Engineer: The target is a DUF3224 domain-containing protein from the Terrabacteria group, possibly just one domain of it: MTTTHATGTVASTSWEEAEYSEAEGHAKLTQAHVTNRYQGEIEGDGTLEYLMAYENDEHATFIGMERITGRLGGRSGSFVLQHHGTYHDGIVTGAWSVVSGSGRGELLQLSGAGGYRWEGRADGTMPFTLDYSLDEPA

The starting design is an 84-residue minibinder: RPGRLALPLPVLARKLVRRLARRFRRRHGLKDARIAYHIRIKPVENEDGVVYVVSVELRPRDGDEPSADFYFVLDADELLRFAR

Folding the sequences together gives this model.
Amino acid sequence: MTTTHATGTVASTSWEEAEYSEAEGHAKLTQAHVTNRYQGEIEGDGTLEYLMAYENDEHATFIGMERITGRLGGRSGSFVLQHHGTYHDGIVTGAWSVVSGSGRGELLQLSGAGGYRWEGRADGTMPFTLDYSLDEPA
Amino acid sequence: RPGRLALPLPVLARKLVRRLARRFRRRHGLKDARIAYHIRIKPVENEDGVVYVVSVELRPRDGDEPSADFYFVLDADELLRFAR
């Protein structure tokens, strides 16, 4: 049972968002189709679907599912991250966990959790963490 | 780069929609109308660096008209100025 701490940065390489709820007088709900590029101890690309709920233009809550394909700690494969978090006055805060059983390639036994936060980093990237294990009980 | 903020795409998307919706309301006399939108932003490398391809569709939530479609190809400085 070995937990490894991975760090790096992520930047979106496309963002497509549209409202999917038309209920007047209710919170704005959108779906965002997002692609990401990971650098650091995750190296690769992600395809992410968010569902966003806006209290107002500056405050939102989101959930999402992202498939990442590439390398984690030098191991090749893919896995799915389940996201949840907030956008609040220009600050993005997210938490994520590896979806059970989603690992492929060299990542079959992958489990883990972590998150990301952006507070005005000048290059438009978000630092992330992932504390992960490749234990065999799956 | 120092002393200048680059905004992540979700932040840029929010700022663009807000500004374009305000402009759309004013142009069409839609005071206080709720505006539905579809936005796409993609950075693209070319010979001169990175540009942002942006498309935005706007319309009133309670109808199909009026509507507006915007298509921009802007560098980072232009995009940030536009999104202010």
């Amino acid at each position: 049972m070995t937990t490894t701490h991975a760090t790096g940065t992520v930047a979106s390489t496309s963002w497509e968002e549209a409202e999917y709820s038309e209920a007047e007088g209710h919170a704005k709900l959108t779906q965002a189709h997002v692609t990401n590029r990971y650098q650091g101890e995750i190296e690769g690309d992600g395809t992410l679907e968010y569902l966003m709920a806006y209290e107002n233009d500056e405050h939102a809550t989101f959930i999402g599912m992202e498939r990442i394909t590439g390398r984690l700690g030098g191991r090749s494969g893919s896995f799915v991250l389940q996201h949840h978090g907030t956008y609040h006055d220009g600050i993005v805060t997210g938490a994520w966990s590896v979806v059970s059983g989603s690992g492929r390639g060299e990542l079959l036994q992958l489990s883990g959790a972590g998150g990301y936060r952006w507070e005005g980093r000048a290059d438009g990237t978000m630092p992330f963490t992932l504390d992960y294990s490749l234990d065999e009980p799956a | 780069r120092p002393g200048r903020l680059a905004l992540p795409l979700p932040v840029l998307a929010r700022k663009l929609v807000r500004r374009l919706a305000r402009r759309f309301r004013r142009r069409h006399g839609l005071k206080d109308a709720r505006i539905a939108y579809h936005i796409r932003i993609k950075p693209v490398e070319n010979e001169d660096g990175v540009v942002y391809v942006v498309s935005v569709e706007l319309r009133p939530r309670d109808g199909d008209e009026p509507s507006a479609d915007f298509y921009f190809v802007l560098d980072a400085d232009e995009l940030l100025r536009f999104a202010r």

Where does it sit?

Analyst: All structures and binding effects here are inferred by computation, not observed. The binder's first strand pairs with the target strand spanning S12 to E19, through backbone hydrogen bonds from binder I39 to target E17 and binder I41 to target W15. Its first helix and the preceding loop cover target W15, Y54, Y87 and W118, while binder arginines meet target E16, E19 and E58.

Engineer: The first step is P43E, in the binder's first strand, where proline rests against target T13. What happens?

Analyst: Predicted affinity is far higher, and this becomes the parent sequence. E43 keeps the packing, adding a backbone hydrogen bond to target T13 and a salt bridge to target R37. Proline has no amide hydrogen to donate, so replacing it probably extends the strand pairing.

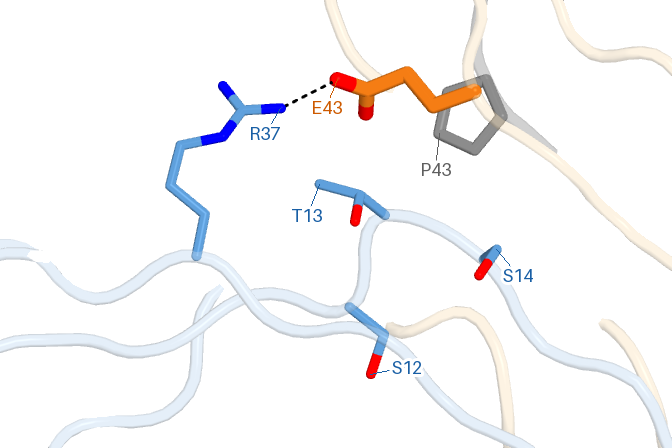
Binder P43E beside target S12, T13, S14 and R37, with the old side chain gray, the new one orange and target residues blue. Only one of the repeated predictions is pictured each time, with dashes for its possible hydrogen bonds; some don't hold up in repeat predictions, and the text doesn't count them.

Engineer: What about P10V, in the first helix, where proline lies against target W15?

Analyst: Computed binding goes up, and the mutation joins P43E in the parent sequence. V10 contacts the same tryptophan, so no new partner explains the gain. Valine may fit the ring better or suit the local backbone.

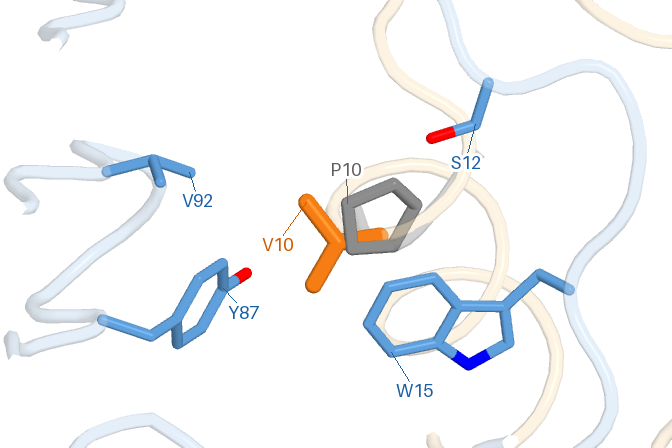
Binder P10V with target S12, W15, Y87 and V92.

Engineer: Binder loop residue A6 only grazes target R121 to G124. What does A6Y do?

Analyst: It is expected to reduce affinity, so alanine stays. Y6 packs against target D123 and G124 and makes a backbone hydrogen bond with the latter. Those contacts don't explain the loss, though accommodating a rigid ring might strain the loop.

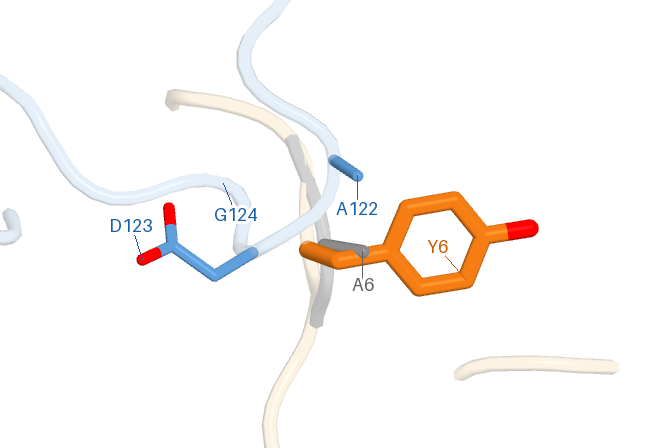
Binder A6Y with target A122, D123 and G124.

Engineer: And A36V, in the first strand, where alanine just brushes target E19?

Analyst: Predicted affinity is about the same, and the mutation is not kept. Valine hardly reaches that glutamate either, so its extra carbons probably bury little. Binder R61 loses its salt bridge to target E19 without evident net cost.

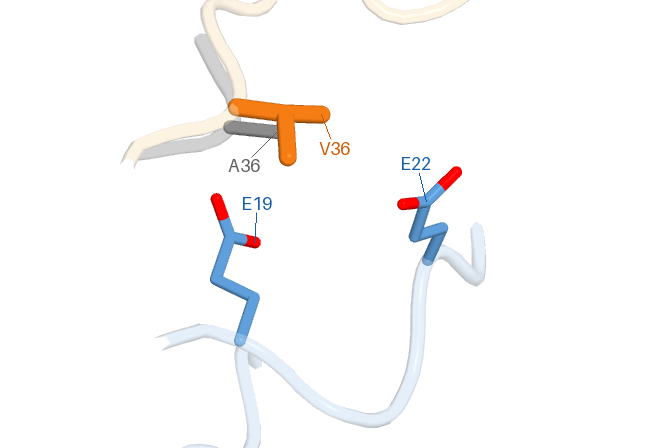
Binder A36V with target E19 and E22.

Engineer: L7Q replaces a loop leucine resting on target W118. How does it fare?

Analyst: Computed binding holds steady, and the parent sequence keeps leucine. Glutamine still lies against the ring, suggesting that its methylene groups can supply enough of the contact.

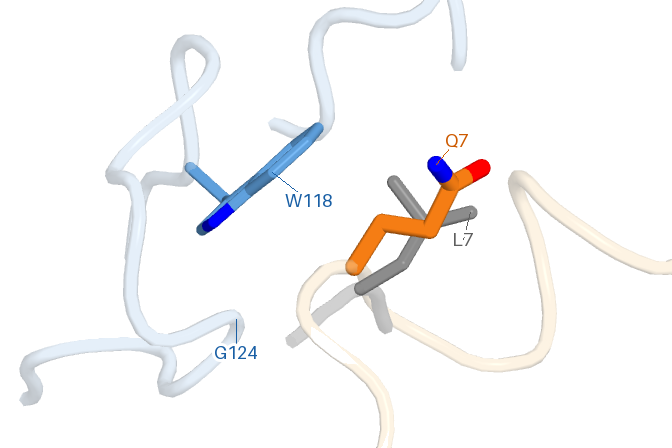
Binder L7Q with target W118 and G124.

Engineer: What of A6T, at the loop alanine skirting target R121 to G124?

Analyst: The modelled interface is no better or worse, so alanine remains. Threonine skims the same residues and target W118, apparently too lightly to matter.

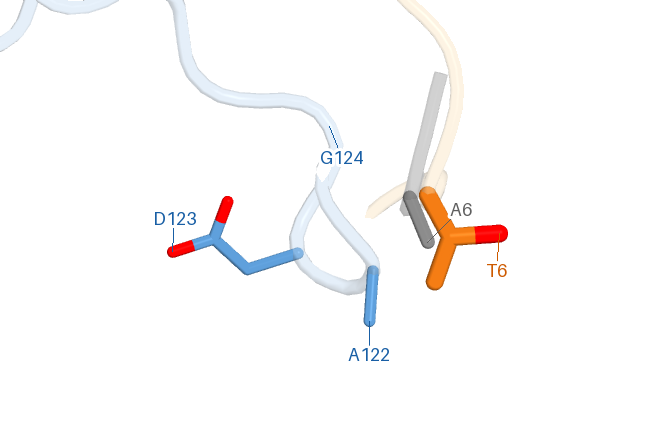
Binder A6T with target A122, D123 and G124.

Engineer: In the first strand, binder Y37 hydrogen-bonds to target E17 and packs against it and target K28. What follows from Y37S?

Analyst: Little change in affinity is expected, and tyrosine stays. Serine has only glancing contact with target E17, A18 and E19. The tyrosine's interactions may contribute less than their appearance suggests.

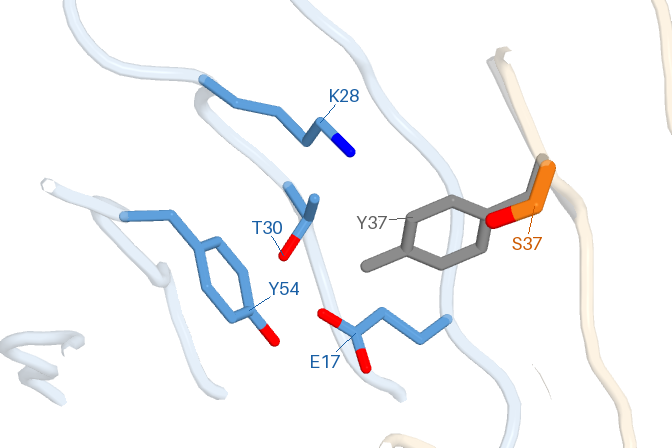
Binder Y37S with target E17, K28, T30 and Y54.

Engineer: R18K alters a first-helix arginine that forms a salt bridge with target E58. What is the result?

Analyst: Predicted affinity stays level, leaving the parent sequence as it is. Lysine preserves the bridge, so either positive side chain seems to serve, although binder R14 loses its bridge to target D57.

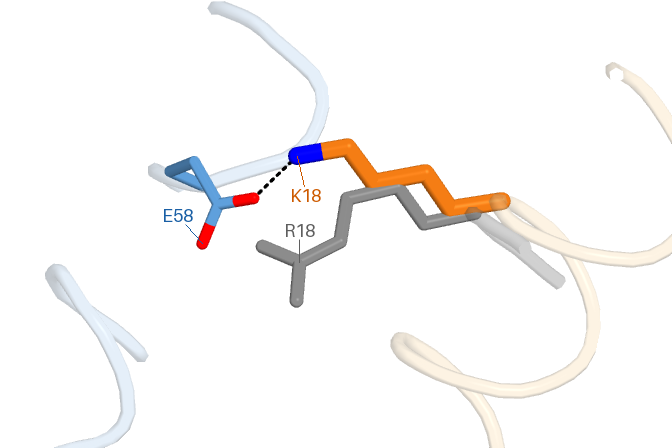
Binder R18K with target E58.

Engineer: And A13M, in the same helix, where alanine scarcely reaches target W15?

Analyst: Computed binding hardly moves, and the mutation is dropped. Methionine does pack against target W15 and E17, but the cost of ordering a flexible side chain may offset that contact.

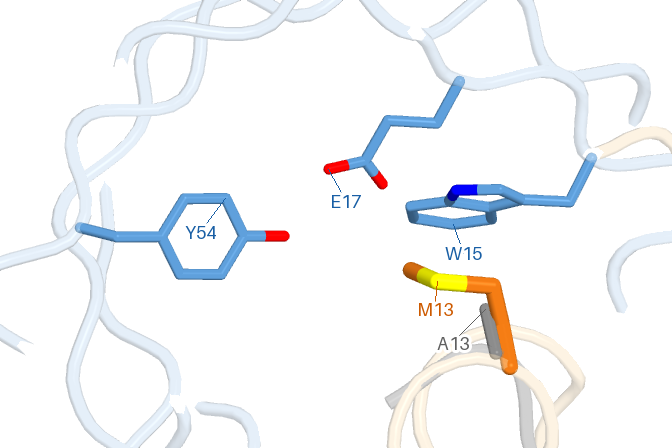
Binder A13M with target W15, E17 and Y54.

Engineer: Binder R40, in the first strand, lies against target E16 and forms a salt bridge with it. What does R40N do?

Analyst: It leaves predicted affinity about where it is and is not carried forward. Asparagine retains the packing without the bridge. Perhaps the charge pair gains little over keeping both groups hydrated.

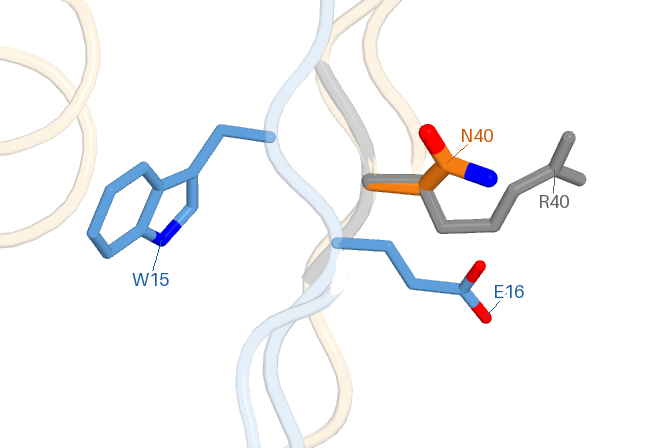
Binder R40N with target W15 and E16.

Engineer: The next step is R14I, in the first helix. On the target, the arginine packs against Y54 and Y87, hydrogen-bonds to Y54 and the D57 backbone, forms a salt bridge with D57, and sits near positively charged K28.

Analyst: The modelled interface comes out about even, so arginine stays. Isoleucine keeps the packing on both tyrosines, and relief of charge repulsion may balance the lost polar bonds. Elsewhere, binder V11, R18 and R61 gain packing against target Y87, D57 and E22 respectively, while binder R59 loses its bridge to target E22.

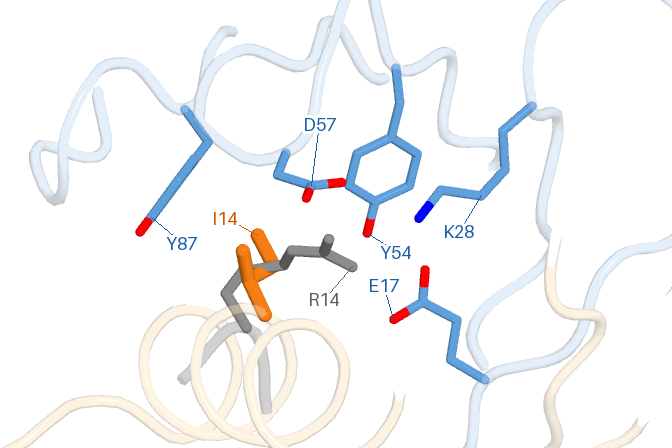
Binder R14I with target E17, K28, Y54, D57 and Y87.

Engineer: Back at the strand arginine paired with target E16, what about R40V?

Analyst: Computed binding is essentially unchanged, and the parent sequence stands. Valine still contacts the glutamate, but its general preference for strands brings no evident advantage.

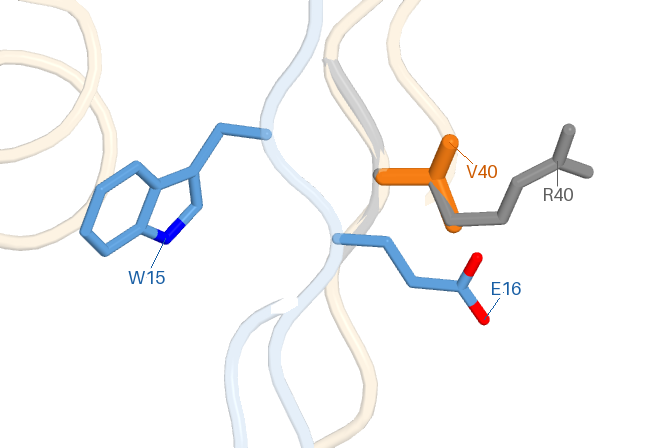
Binder R40V with target W15 and E16.

Engineer: And R40L, replacing that same partner of target E16?

Analyst: Predicted affinity is again similar, and arginine remains. Leucine keeps the packing, while target E22 gains contact with binder R61 and loses its bridge to binder R59. Together, the asparagine, valine and leucine variants suggest that the charge at binder position 40 is dispensable.

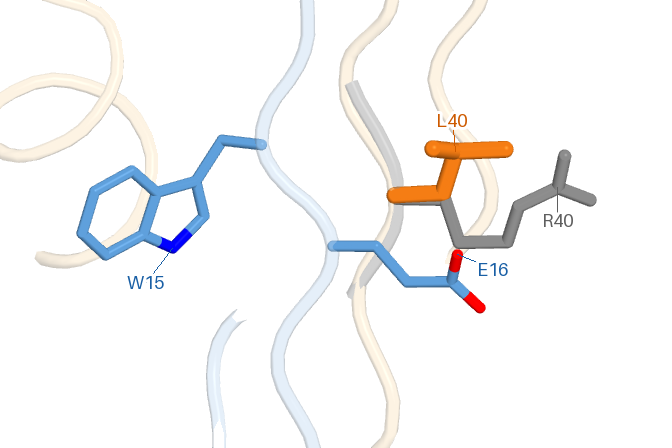
Binder R40L with target W15 and E16.

Engineer: In the first strand, binder I39 packs against target E17 and pairs with its backbone. What happens with I39W?

Analyst: The modelled interface deteriorates sharply, so isoleucine stays. Tryptophan keeps those contacts and reaches target W15, but the binder shifts position. Binder R34 gains packing and a salt bridge with target E22, and binder Y37 a hydrogen bond to target K28, while binder L9 loses its packing against target S14 and W15. The large ring probably pushes the binder out of a better fit.

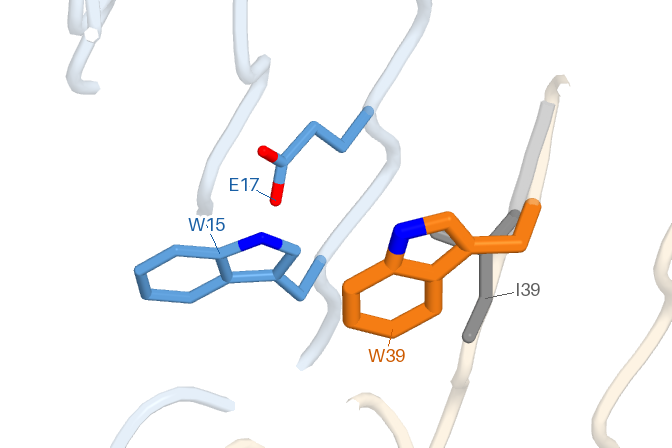
Binder I39W with target W15 and E17.

Engineer: L9T changes the first-helix leucine lying across target S12, T13, S14 and W15. How does that go?

Analyst: Computed binding goes down, and leucine is retained. Threonine packs only against target W15. It is likely too short and polar to cover this stretch of strand.

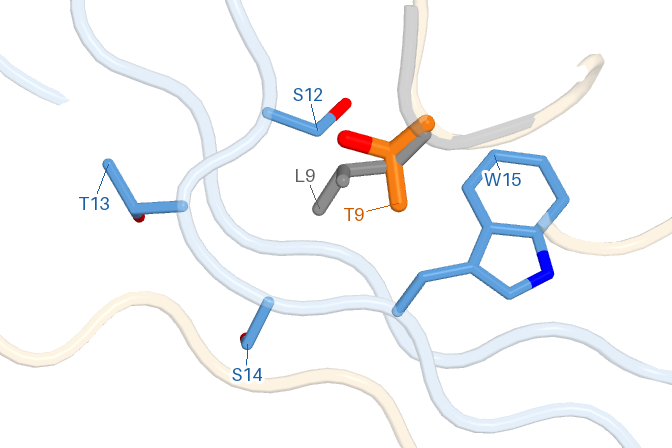
Binder L9T with target S12, T13, S14 and W15.

Engineer: What about R34I, at a loop arginine in faint contact with target H26 and K28?

Analyst: No real change in affinity is expected, and the mutation is set aside. Isoleucine only brushes target K28, consistent with a peripheral position.

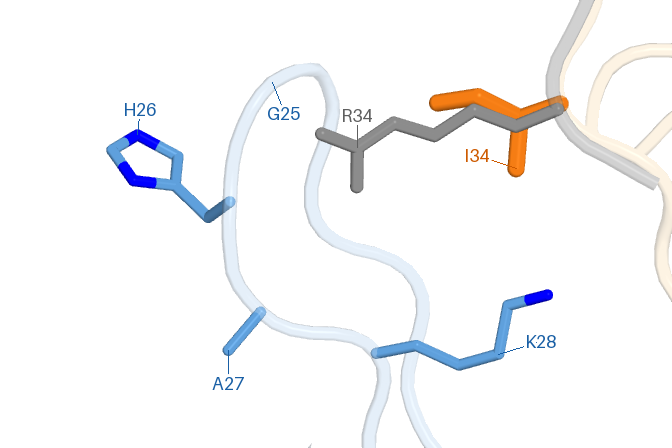
Binder R34I with target G25, H26, A27 and K28.

Engineer: Binder loop residue R61 has packing and a salt bridge with target E19, plus hydrogen bonds to the target backbone at S21 and A23. What does R61K do?

Analyst: Predicted affinity is comparable, so arginine stays. Lysine gives up those hydrogen bonds but bridges target E19 and E22 and packs against the latter, which loses its bridge to binder R59. This looks like an even exchange within an acidic patch.

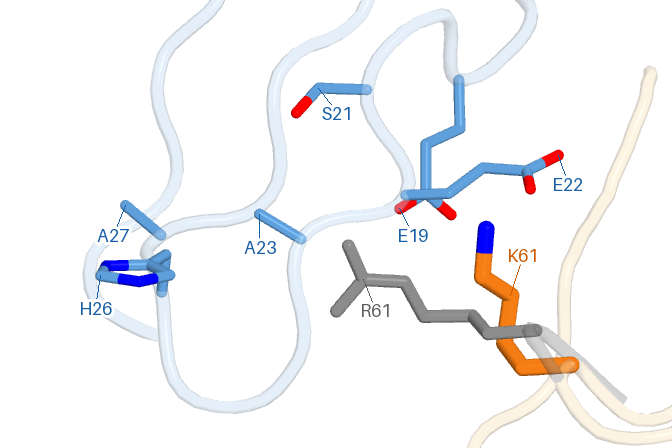
Binder R61K with target E19, S21, E22, A23, H26 and A27.

Engineer: And A6R, at the loop alanine grazing target R121 to G124?

Analyst: Computed binding stays much the same, and alanine is kept. Arginine rests against target D123 without forming a salt bridge. Since both it and threonine are tolerated, tyrosine's penalty may reflect shape more than size.

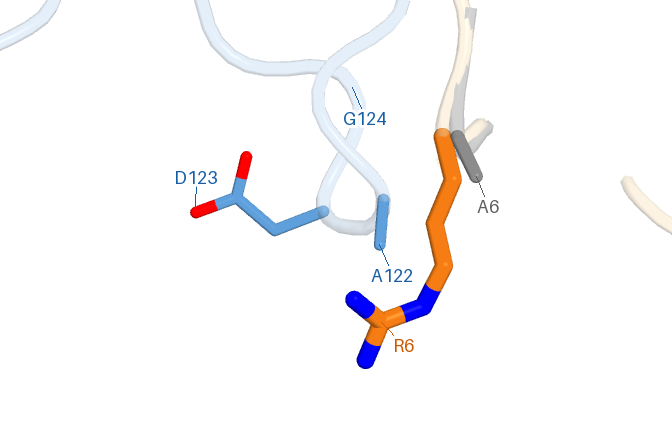
Binder A6R with target A122, D123 and G124.

Engineer: Which design comes out best overall?

Analyst: The one carrying P43E and P10V. Its predicted affinity is far higher than the starting design's, and its interface is modelled with confidence: RPGRLALPLVVLARKLVRRLARRFRRRHGLKDARIAYHIRIKEVENEDGVVYVVSVELRPRDGDEPSADFYFVLDADELLRFAR

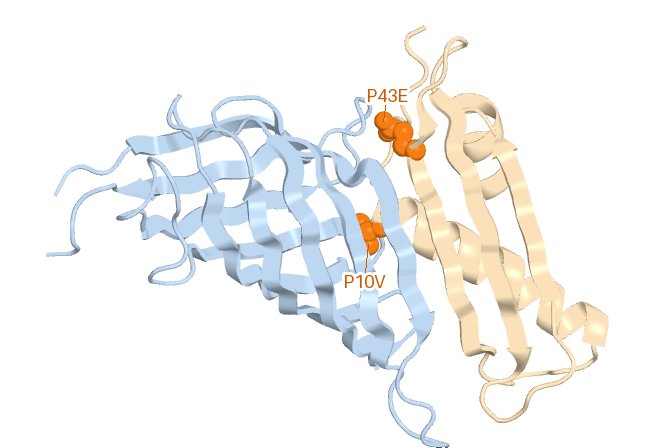
The final complex, with the target pale blue, the binder pale orange and the changed binder side chains V10 and E43 as orange spheres.

Engineer: What does this target want from a binder?

Analyst: The predictions favor a strand whose positions 39, 41 and 43 pair with the backbone of target E17, W15 and T13. Binder position 43 probably needs an amide hydrogen more than a charge: in the final design, its backbone bond persists while its bridge to target R37 does not. They also favor moderately sized nonpolar side chains, with binder L9 across target S12 to W15, binder V10 on target W15 and binder I39 on target E17. Binder L7, P8 and V11 cover target W118, though glutamine also serves at position 7.

Binder positions 14, 18, 40 and 61 offer positive charges to the target's acidic residues, but taken singly, 14 and 40 tolerate uncharged replacements and 18 and 61 accept lysine. The predictions disfavor proline at binder positions 10 and 43, tyrosine at 6, threonine at 9 and especially tryptophan at 39, where extra contacts come with a displaced binder.